# Designing an antibody Fv against a DUF4160 domain-containing protein

The target, a DUF4160 domain-containing protein from Pseudomonadota: MPTLATFSTFVIRMYFEDHNPPHVHVVGPEFAAKVVIADGRVIRGALPARAEREAADWIAANRALLMAKWAEFQ

The starting Fv, with its heavy (HC) and light (LC) chains each numbered sequentially: VH: QVQLKESGPGLVAPSQSLSITCTVSGFSSTSIVASWIRQPPGKGLEWLGVIGRAGVAYYNSAFLSRLSISKDNSKSQVFLKMNSLQTDDTAIYYCVRRENSESVVWGAGTTVTVSS VL: DVLMTQTPLSLPVSLGDQASISCRSSQSLGDPLDPGFLEWYLQKPGQSPQLLIYKVSNRASGVPDRFSGSGSGTDFTLKINRVEAEDLGLYYCFQFFDVSHTFGGGTKLEIK

This is the structural model for those sequences.
Amino acid sequence: MPTLATFSTFVIRMYFEDHNPPHVHVVGPEFAAKVVIADGRVIRGALPARAEREAADWIAANRALLMAKWAEFQ
Amino acid sequence: QVQLKESGPGLVAPSQSLSITCTVSGFSSTSIVASWIRQPPGKGLEWLGVIGRAGVAYYNSAFLSRLSISKDNSKSQVFLKMNSLQTDDTAIYYCVRRENSESVVWGAGTTVTVSS
Amino acid sequence: DVLMTQTPLSLPVSLGDQASISCRSSQSLGDPLDPGFLEWYLQKPGQSPQLLIYKVSNRASGVPDRFSGSGSGTDFTLKINRVEAEDLGLYYCFQFFDVSHTFGGGTKLEIK
């Protein structure tokens, strides 16, 4: 159950004991990225424009919950 | 160098509760993280659960109803409590700590026998 | 929960043989950027388990290069090119992709 959210073309995942900075993985059929929770920037990989916007909006709306979940997984 | 030492009761009667303490020394972190894993005699390893830096525990789904993991950071201790023991809970119980992706430290384990 | 099916249960060998152990998961353990949620452990007789392979294919410190891990998705393999006496024991694969972490059932590597 590493999936935190499911979208039509991607999922957002968080893994136990992942490396800093606090981030999520945005994973689709032909793309993947690591996205920083604090500011929504992509630090590895790449996203299509629509996926990037949807993920960024969701991360911003859930930032406090994501940071709490990150702490639980460390 | 981090070391883990389990301390438990040895012998427990059926239907009773188990309490095991894992003491972490060699201080690699101010907030304790550890997993519990057991191995019944002649059988494989069974993951029981983990407690993270924030003090939230996650459990093997088969043990959710009777297993509790907690910690005391000030004493560098992690605790395992398991209710309603039966004879098939006889095992060596290990505490385990991941230092990073390539370094995992295991305690020597403590044997718990559940018998009348 | 993720089920880990490990085969064979017993693997008798002669010293110097190649050995191959398979681990199959009920769900993909991969992330395209981090394939690292699969490990291999060795438990020598009378000892606690020790980490051999992390992130599918990386040897832990002090592990000889005769050990190699490979695989992706749901299929993973540990290979030992030339088995030595010190390699005998119980081998386990382990996943921590899911919140409920799971060991494989184990493989006993033993002398034929």

All structures and effects described here come from computation, not experiment.

## Contacts with target Ala71 and Ala32

The first design has glycine in place of HC Ala54, and it scores about level with the start. Alanine rests against Ala71 in a target helix, while glycine forms a backbone-to-backbone hydrogen bond with that residue. The new bond may just offset the missing methyl group. Alanine stays.

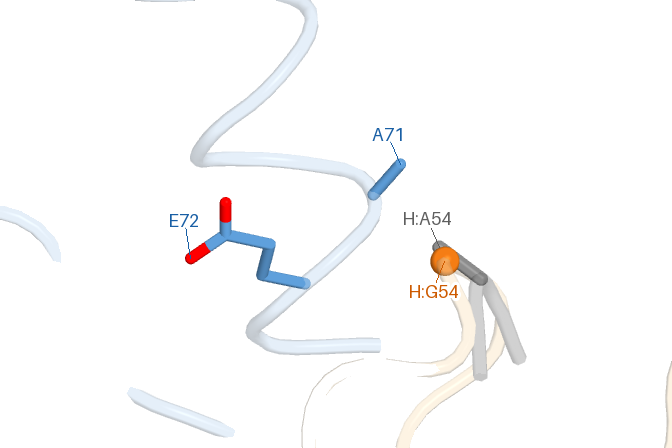
Glycine in place of HC Ala54 beside target Ala71 and Glu72, with the old side chain gray, the new one orange and the target blue. These views use one predicted model apiece and draw its polar contacts as dashes; the description keeps to bonds found in a majority of the models.

With isoleucine in place of LC Pro32, predicted binding is essentially unchanged. Proline lies against target Val27 and Ala32, and isoleucine against Phe31 and Ala32. One nonpolar contact seems to substitute for another, and proline is kept.

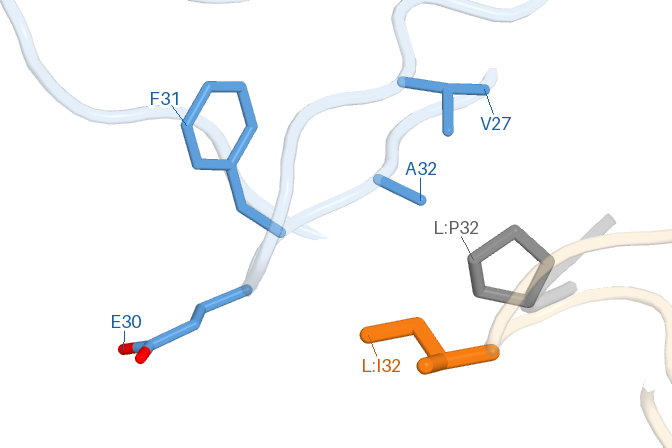
Isoleucine in place of LC Pro32, with target Val27, Glu30, Phe31 and Ala32.

## Around target Tyr15, Phe16 and Glu17

Tyrosine in place of both HC Arg98 and LC His101 ranks lower than the start. Arg98 forms a salt bridge with target Glu17, which neutral tyrosine cannot reproduce, and His101 touches target Phe16. The variant has no reliable modelled pose, so its own contacts are unknown.

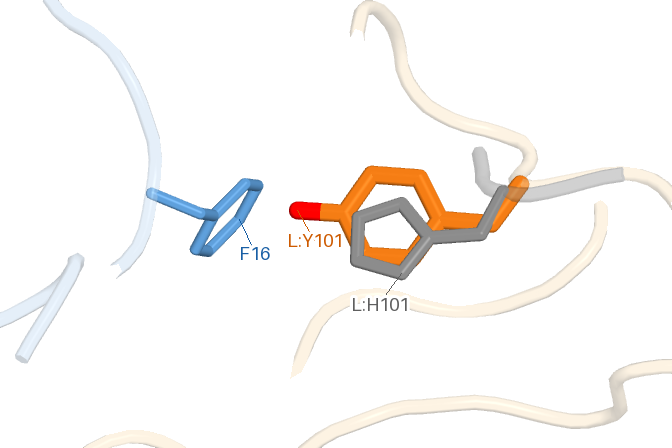
Tyrosine in place of LC His101, laid onto the earlier design's pose, with target Phe16.

The next design has glutamine in place of HC Val33, isoleucine in place of HC Val56, glutamate in place of LC Gly30 and leucine in place of LC Phe97. It is expected to be a weaker binder. Val33 and Gly30 only graze the target, whereas Val56 meets target Glu72 and Phe97 lies against target Pro2 and Tyr15. Losing that aromatic ring could matter, but the pose is uncertain and no change is isolated.

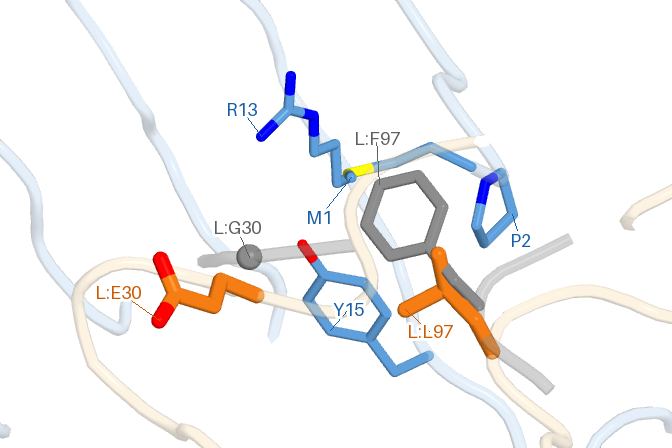
Leucine in place of LC Phe97 and glutamate in place of LC Gly30, with target Met1, Pro2, Arg13 and Tyr15.

Asparagine in place of LC Asp31, with leucine in place of LC Pro32, scores far below the start. Asp31 hydrogen-bonds to target Tyr15 and His25 and touches Val27. Removing its charge along with the neighboring proline's rigidity may unsettle CDR-L1, though there is no dependable pose to check.

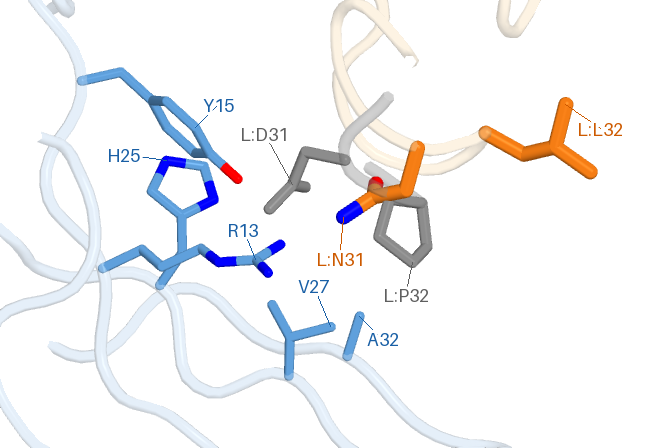
Asparagine and leucine in place of LC Asp31 and Pro32, with target Arg13, Tyr15, His25, Val27 and Ala32.

Glutamate in place of LC Asp31, on its own, is predicted to diminish binding. This variant cannot be placed confidently either. Since glutamate keeps the charge and adds a methylene group, side-chain length probably matters beside target Tyr15 and His25.

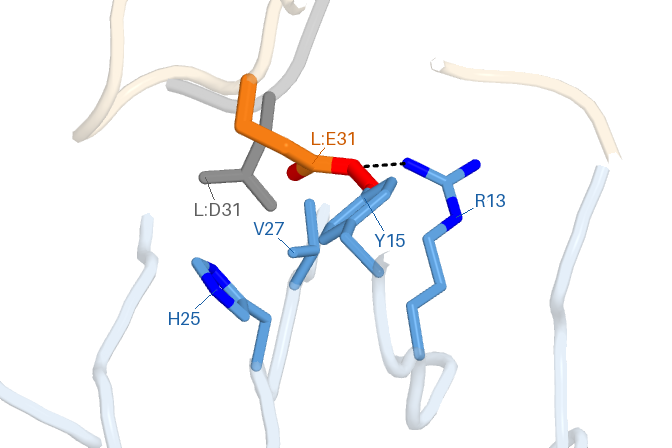
Glutamate in place of LC Asp31, with target Arg13, Tyr15, His25 and Val27.

Tryptophan in place of LC Phe37 is predicted to boost binding. Both rings lie against target Tyr15, but tryptophan also hydrogen-bonds to the backbone of target Phe16. Its indole NH, which phenylalanine lacks, plausibly explains the gain. Elsewhere, LC Phe96 reaches target Glu17 and HC Arg98 loses its salt bridge there. This becomes the best design so far.

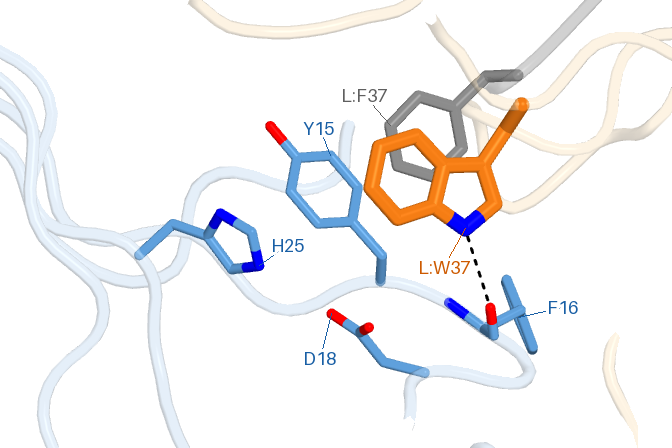
Tryptophan in place of LC Phe37, with target Tyr15, Phe16, Asp18 and His25.

## Target Lys34, Arg44 and the chain ends

With threonine in place of LC Asp34 and leucine in place of LC His101, predicted binding is much weaker than for the best design so far. Asp34 sits near the like-charged target Asp18 but forms salt bridges with target Lys34 and Arg44, which threonine cannot do. Leucine also removes the ring that meets target Phe16. With no trustworthy pose, either change could be responsible.

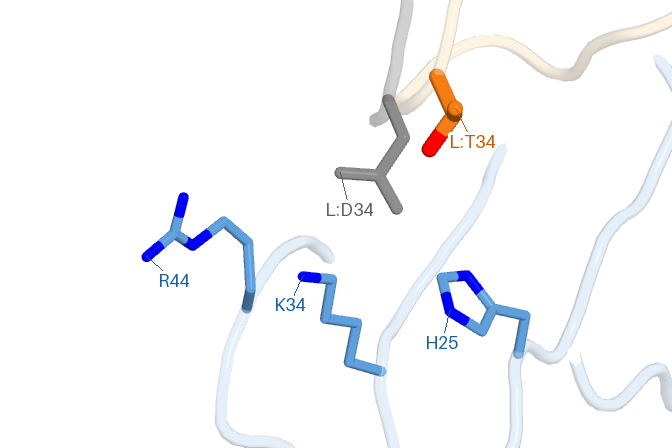
Threonine in place of LC Asp34, with target His25, Lys34 and Arg44.

Proline in place of LC Asp98 ranks far lower. Aspartate hydrogen-bonds to the backbone of target Met1. Proline has no polar side chain for that role and may also distort CDR-L3, although its pose is unresolved.

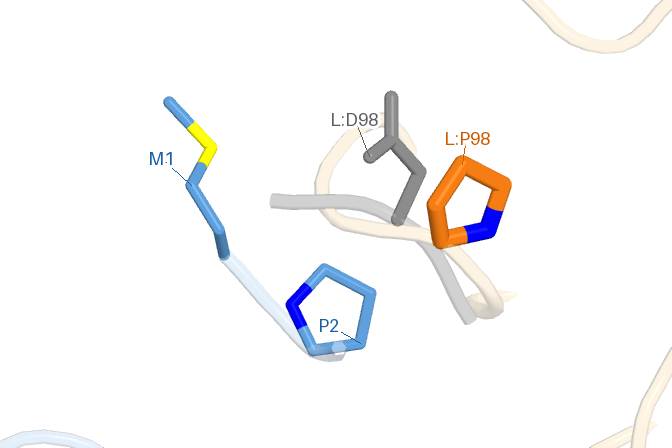
Proline in place of LC Asp98, with target Met1 and Pro2.

Valine in place of HC Ala54 scores above the best design so far. Alanine by now touches target Ala71 and Glu72, and valine meets the same residues, while the salt bridge from HC Arg98 to target Glu17 returns. The branched side chain probably covers the helix more fully than alanine or glycine can. Valine is carried forward with LC Trp37.

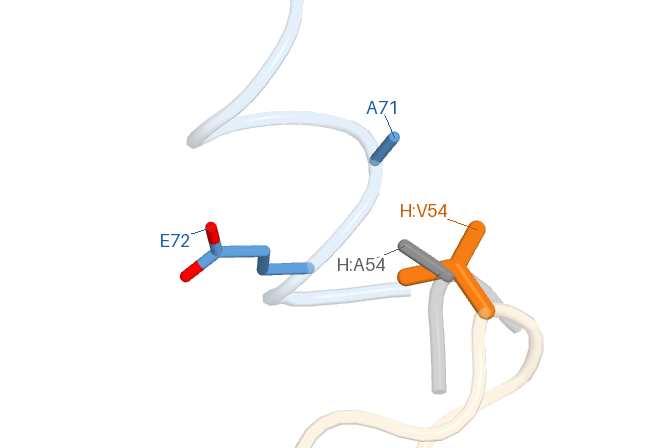
Valine in place of HC Ala54, with target Ala71 and Glu72.

Another design has leucine in place of HC Val50, histidine in place of HC Arg98, phenylalanine in place of HC Ser101 and lysine in place of LC Asp98. It is expected to be a much weaker binder. Val50 and Ser101 have little contact with the target, but Arg98 pairs with target Glu17 and Asp98 bonds to target Met1. Histidine is mostly neutral and lysine reverses the charge, so both interactions are at risk. No firm pose emerges to separate these effects.

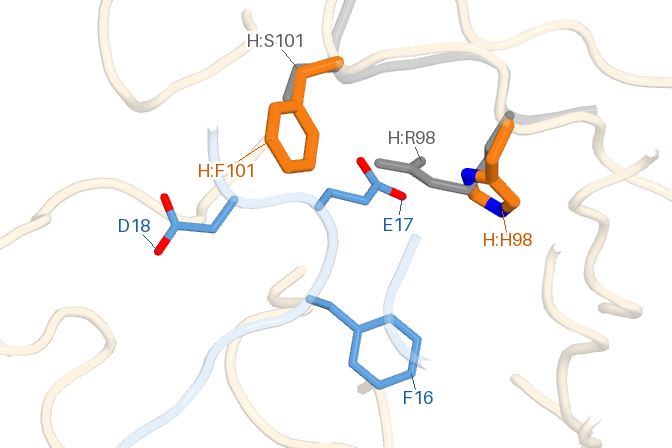
Phenylalanine and histidine in place of HC Ser101 and Arg98, laid onto the earlier design's pose, with target Phe16, Glu17 and Asp18.

For tryptophan in place of LC Leu33, predicted binding is weaker. Leucine nestles among target Ala32, Ala33, Lys34 and Arg44, with a backbone hydrogen bond to Arg44. Tryptophan reaches target Gly45 but gives up that bond and the Lys34 contact, and LC Asp31 loses its hydrogen bond to target Tyr15. The bulky ring may push the loop out of position.

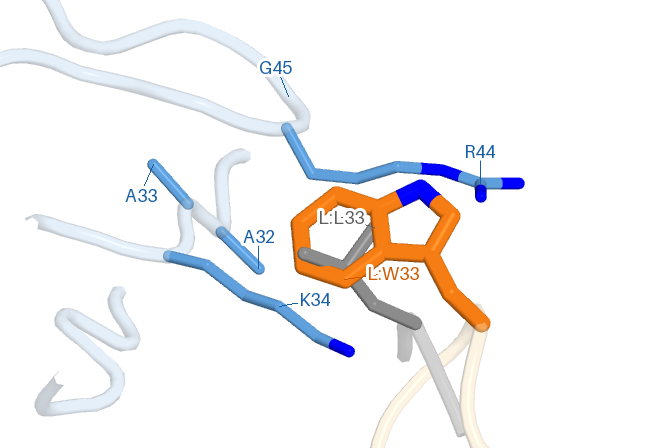
Tryptophan in place of LC Leu33, with target Ala32, Ala33, Lys34, Arg44 and Gly45.

Asparagine in place of LC Asp98 scores below the best design so far. It still touches target Met1, but the hydrogen bond to that backbone is gone. As the two side chains are similar in size, the carboxylate seems to be what counts, consistent with the proline and lysine variants.

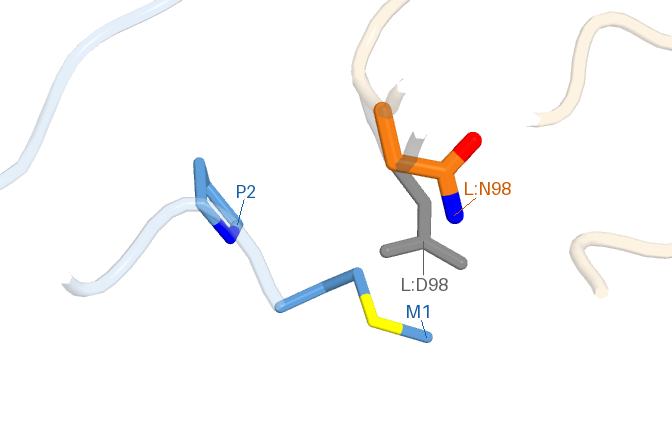
Asparagine in place of LC Asp98, with target Met1 and Pro2.

## The loop bearing target Phe16 and Glu17

Threonine in place of HC Val56, with arginine in place of LC Phe96, ranks higher. Threonine keeps valine's contact with target Glu72. Phenylalanine leans on target Glu17, whereas arginine hydrogen-bonds to the backbone of target Phe16, and a positive donor may suit this acidic loop. LC Trp37 and Phe97 gain contacts with target Asp18 and Arg13, respectively, though LC Asp31 loses its hydrogen bonds. Both changes are kept, and neither can be credited alone.

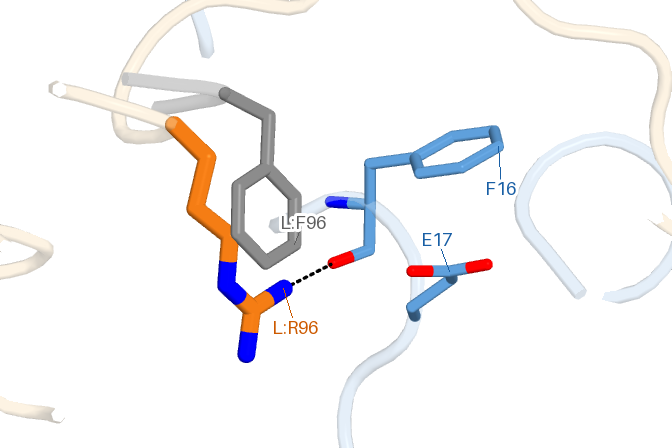
Arginine in place of LC Phe96, with target Phe16 and Glu17.

The next design has alanine in place of HC Val50, arginine in place of HC Tyr58, glutamate in place of LC Asp34 and glutamate in place of LC Val99. Its predicted binding is stronger. Arg58 trades tyrosine's contacts with target Glu72 and Phe73 for a salt bridge with Glu17, while staying against Phe16. Asp34 has come to only brush target His25, but the longer Glu34 rests on it and pairs with target Lys34.

Ala50 loses valine's contact with target Phe16, and Glu99 keeps Phe16 but loses Phe73. LC Asp31 and Leu33 regain hydrogen bonds to target Tyr15 and Arg44, respectively. Better charge pairing may outweigh the lost packing, and the whole set enters the best design so far.

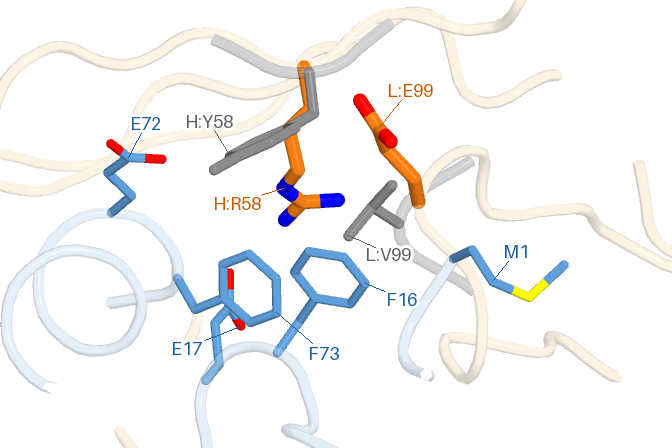
Arginine in place of HC Tyr58 and glutamate in place of LC Val99, with target Met1, Phe16, Glu17, Glu72 and Phe73.

## CDR-L1 against the target's strands

In this background, glutamate in place of LC Asp31 is predicted to diminish binding sharply. It keeps aspartate's interactions with target Tyr15 and Val27 and even adds a hydrogen bond to His25. However, LC Gly30 and Leu33 lose their backbone hydrogen bonds to target Arg13 and Arg44. The longer side chain seems to gain its contacts by displacing the surrounding loop.

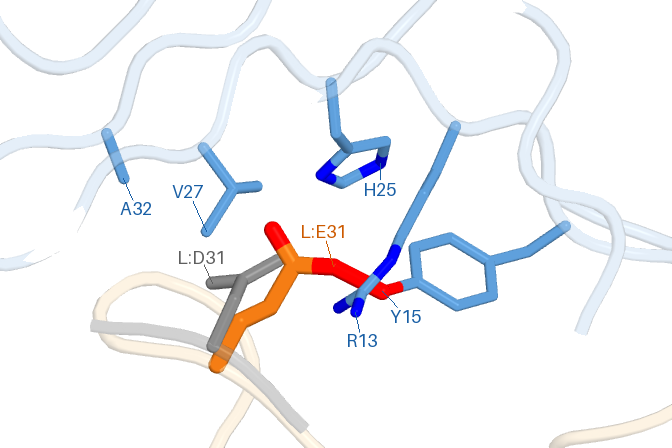
Glutamate in place of LC Asp31, with target Arg13, Tyr15, His25, Val27 and Ala32.

A design with lysine in place of HC Arg53, glutamate in place of LC Asp31, phenylalanine in place of LC Leu33 and glutamine in place of LC Arg96 scores far below the best design so far. Lys53 preserves the contacts with target Gln74, and Glu31 again reaches target His25. Phe33 lacks leucine's backbone bond to target Arg44, and Gln96 lacks arginine's bond to target Phe16. Glu31 alone causes a large drop, so the cost of the others is unclear.

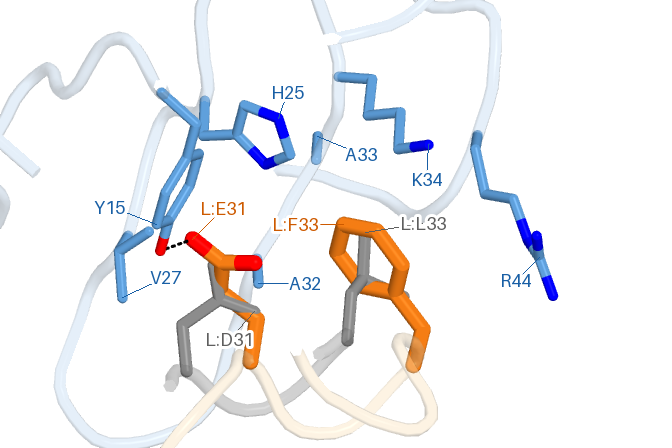
Phenylalanine and glutamate in place of LC Leu33 and Asp31, with target Tyr15, His25, Val27, Ala32, Ala33, Lys34 and Arg44.

Isoleucine in place of LC Asp31, with phenylalanine in place of LC Leu33, ranks much lower. Isoleucine touches target His25 and Val27 but cannot hydrogen-bond to Tyr15. Phenylalanine retains the backbone bond to target Arg44 but loses leucine's packing, and LC Gly30 again lets go of target Arg13. Either change may spoil the loop's fit.

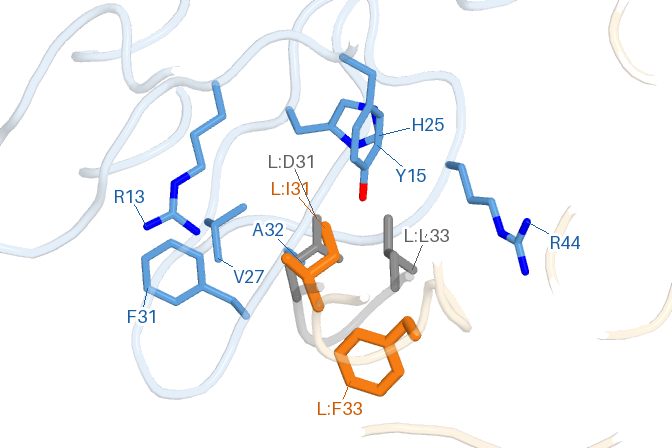
Phenylalanine and isoleucine in place of LC Leu33 and Asp31, with target Arg13, Tyr15, His25, Val27, Phe31, Ala32 and Arg44.

## What the target favors

The best design overall carries HC Ala50, Val54, Thr56 and Arg58 with LC Glu34, Trp37, Arg96 and Glu99. It ranks far higher than the start, and its interface is predicted with confidence.

Its sequence: VH: QVQLKESGPGLVAPSQSLSITCTVSGFSSTSIVASWIRQPPGKGLEWLGAIGRVGTARYNSAFLSRLSISKDNSKSQVFLKMNSLQTDDTAIYYCVRRENSESVVWGAGTTVTVSS VL: DVLMTQTPLSLPVSLGDQASISCRSSQSLGDPLEPGWLEWYLQKPGQSPQLLIYKVSNRASGVPDRFSGSGSGTDFTLKINRVEAEDLGLYYCFQRFDESHTFGGGTKLEIK

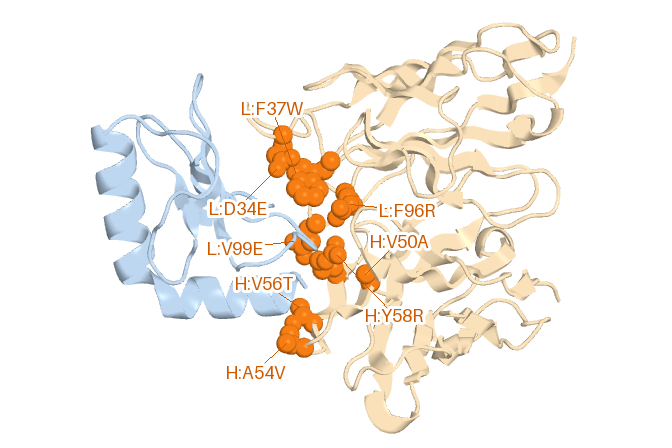
The whole final complex, with the target pale blue, the binder pale orange and side chains that differ from the start as orange spheres.

Around target Tyr15, Phe16 and Glu17, the predictions favor aromatic packing and positive charge. Tryptophan at LC 37 and phenylalanine at LC 97 lie against Tyr15, arginines at HC 58 and 98 pair with Glu17, and arginine at LC 96 bonds to the Phe16 backbone. On the helix at target Ala71 and Glu72, they favor valine at HC 54. Of these preferences, only Trp37 and Val54 rest on single changes.

In CDR-L1, the predictions favor a short acid at LC 31, leucine at LC 33 and an acid at LC 34 facing target Lys34, with the loop's backbone bonds to target Arg13 and Arg44 intact. They also favor keeping LC Asp98, although its bond to target Met1 is not among the final contacts. They argue against lengthening LC Asp31, putting a bulky ring at LC 33 or removing the charge at LC 98.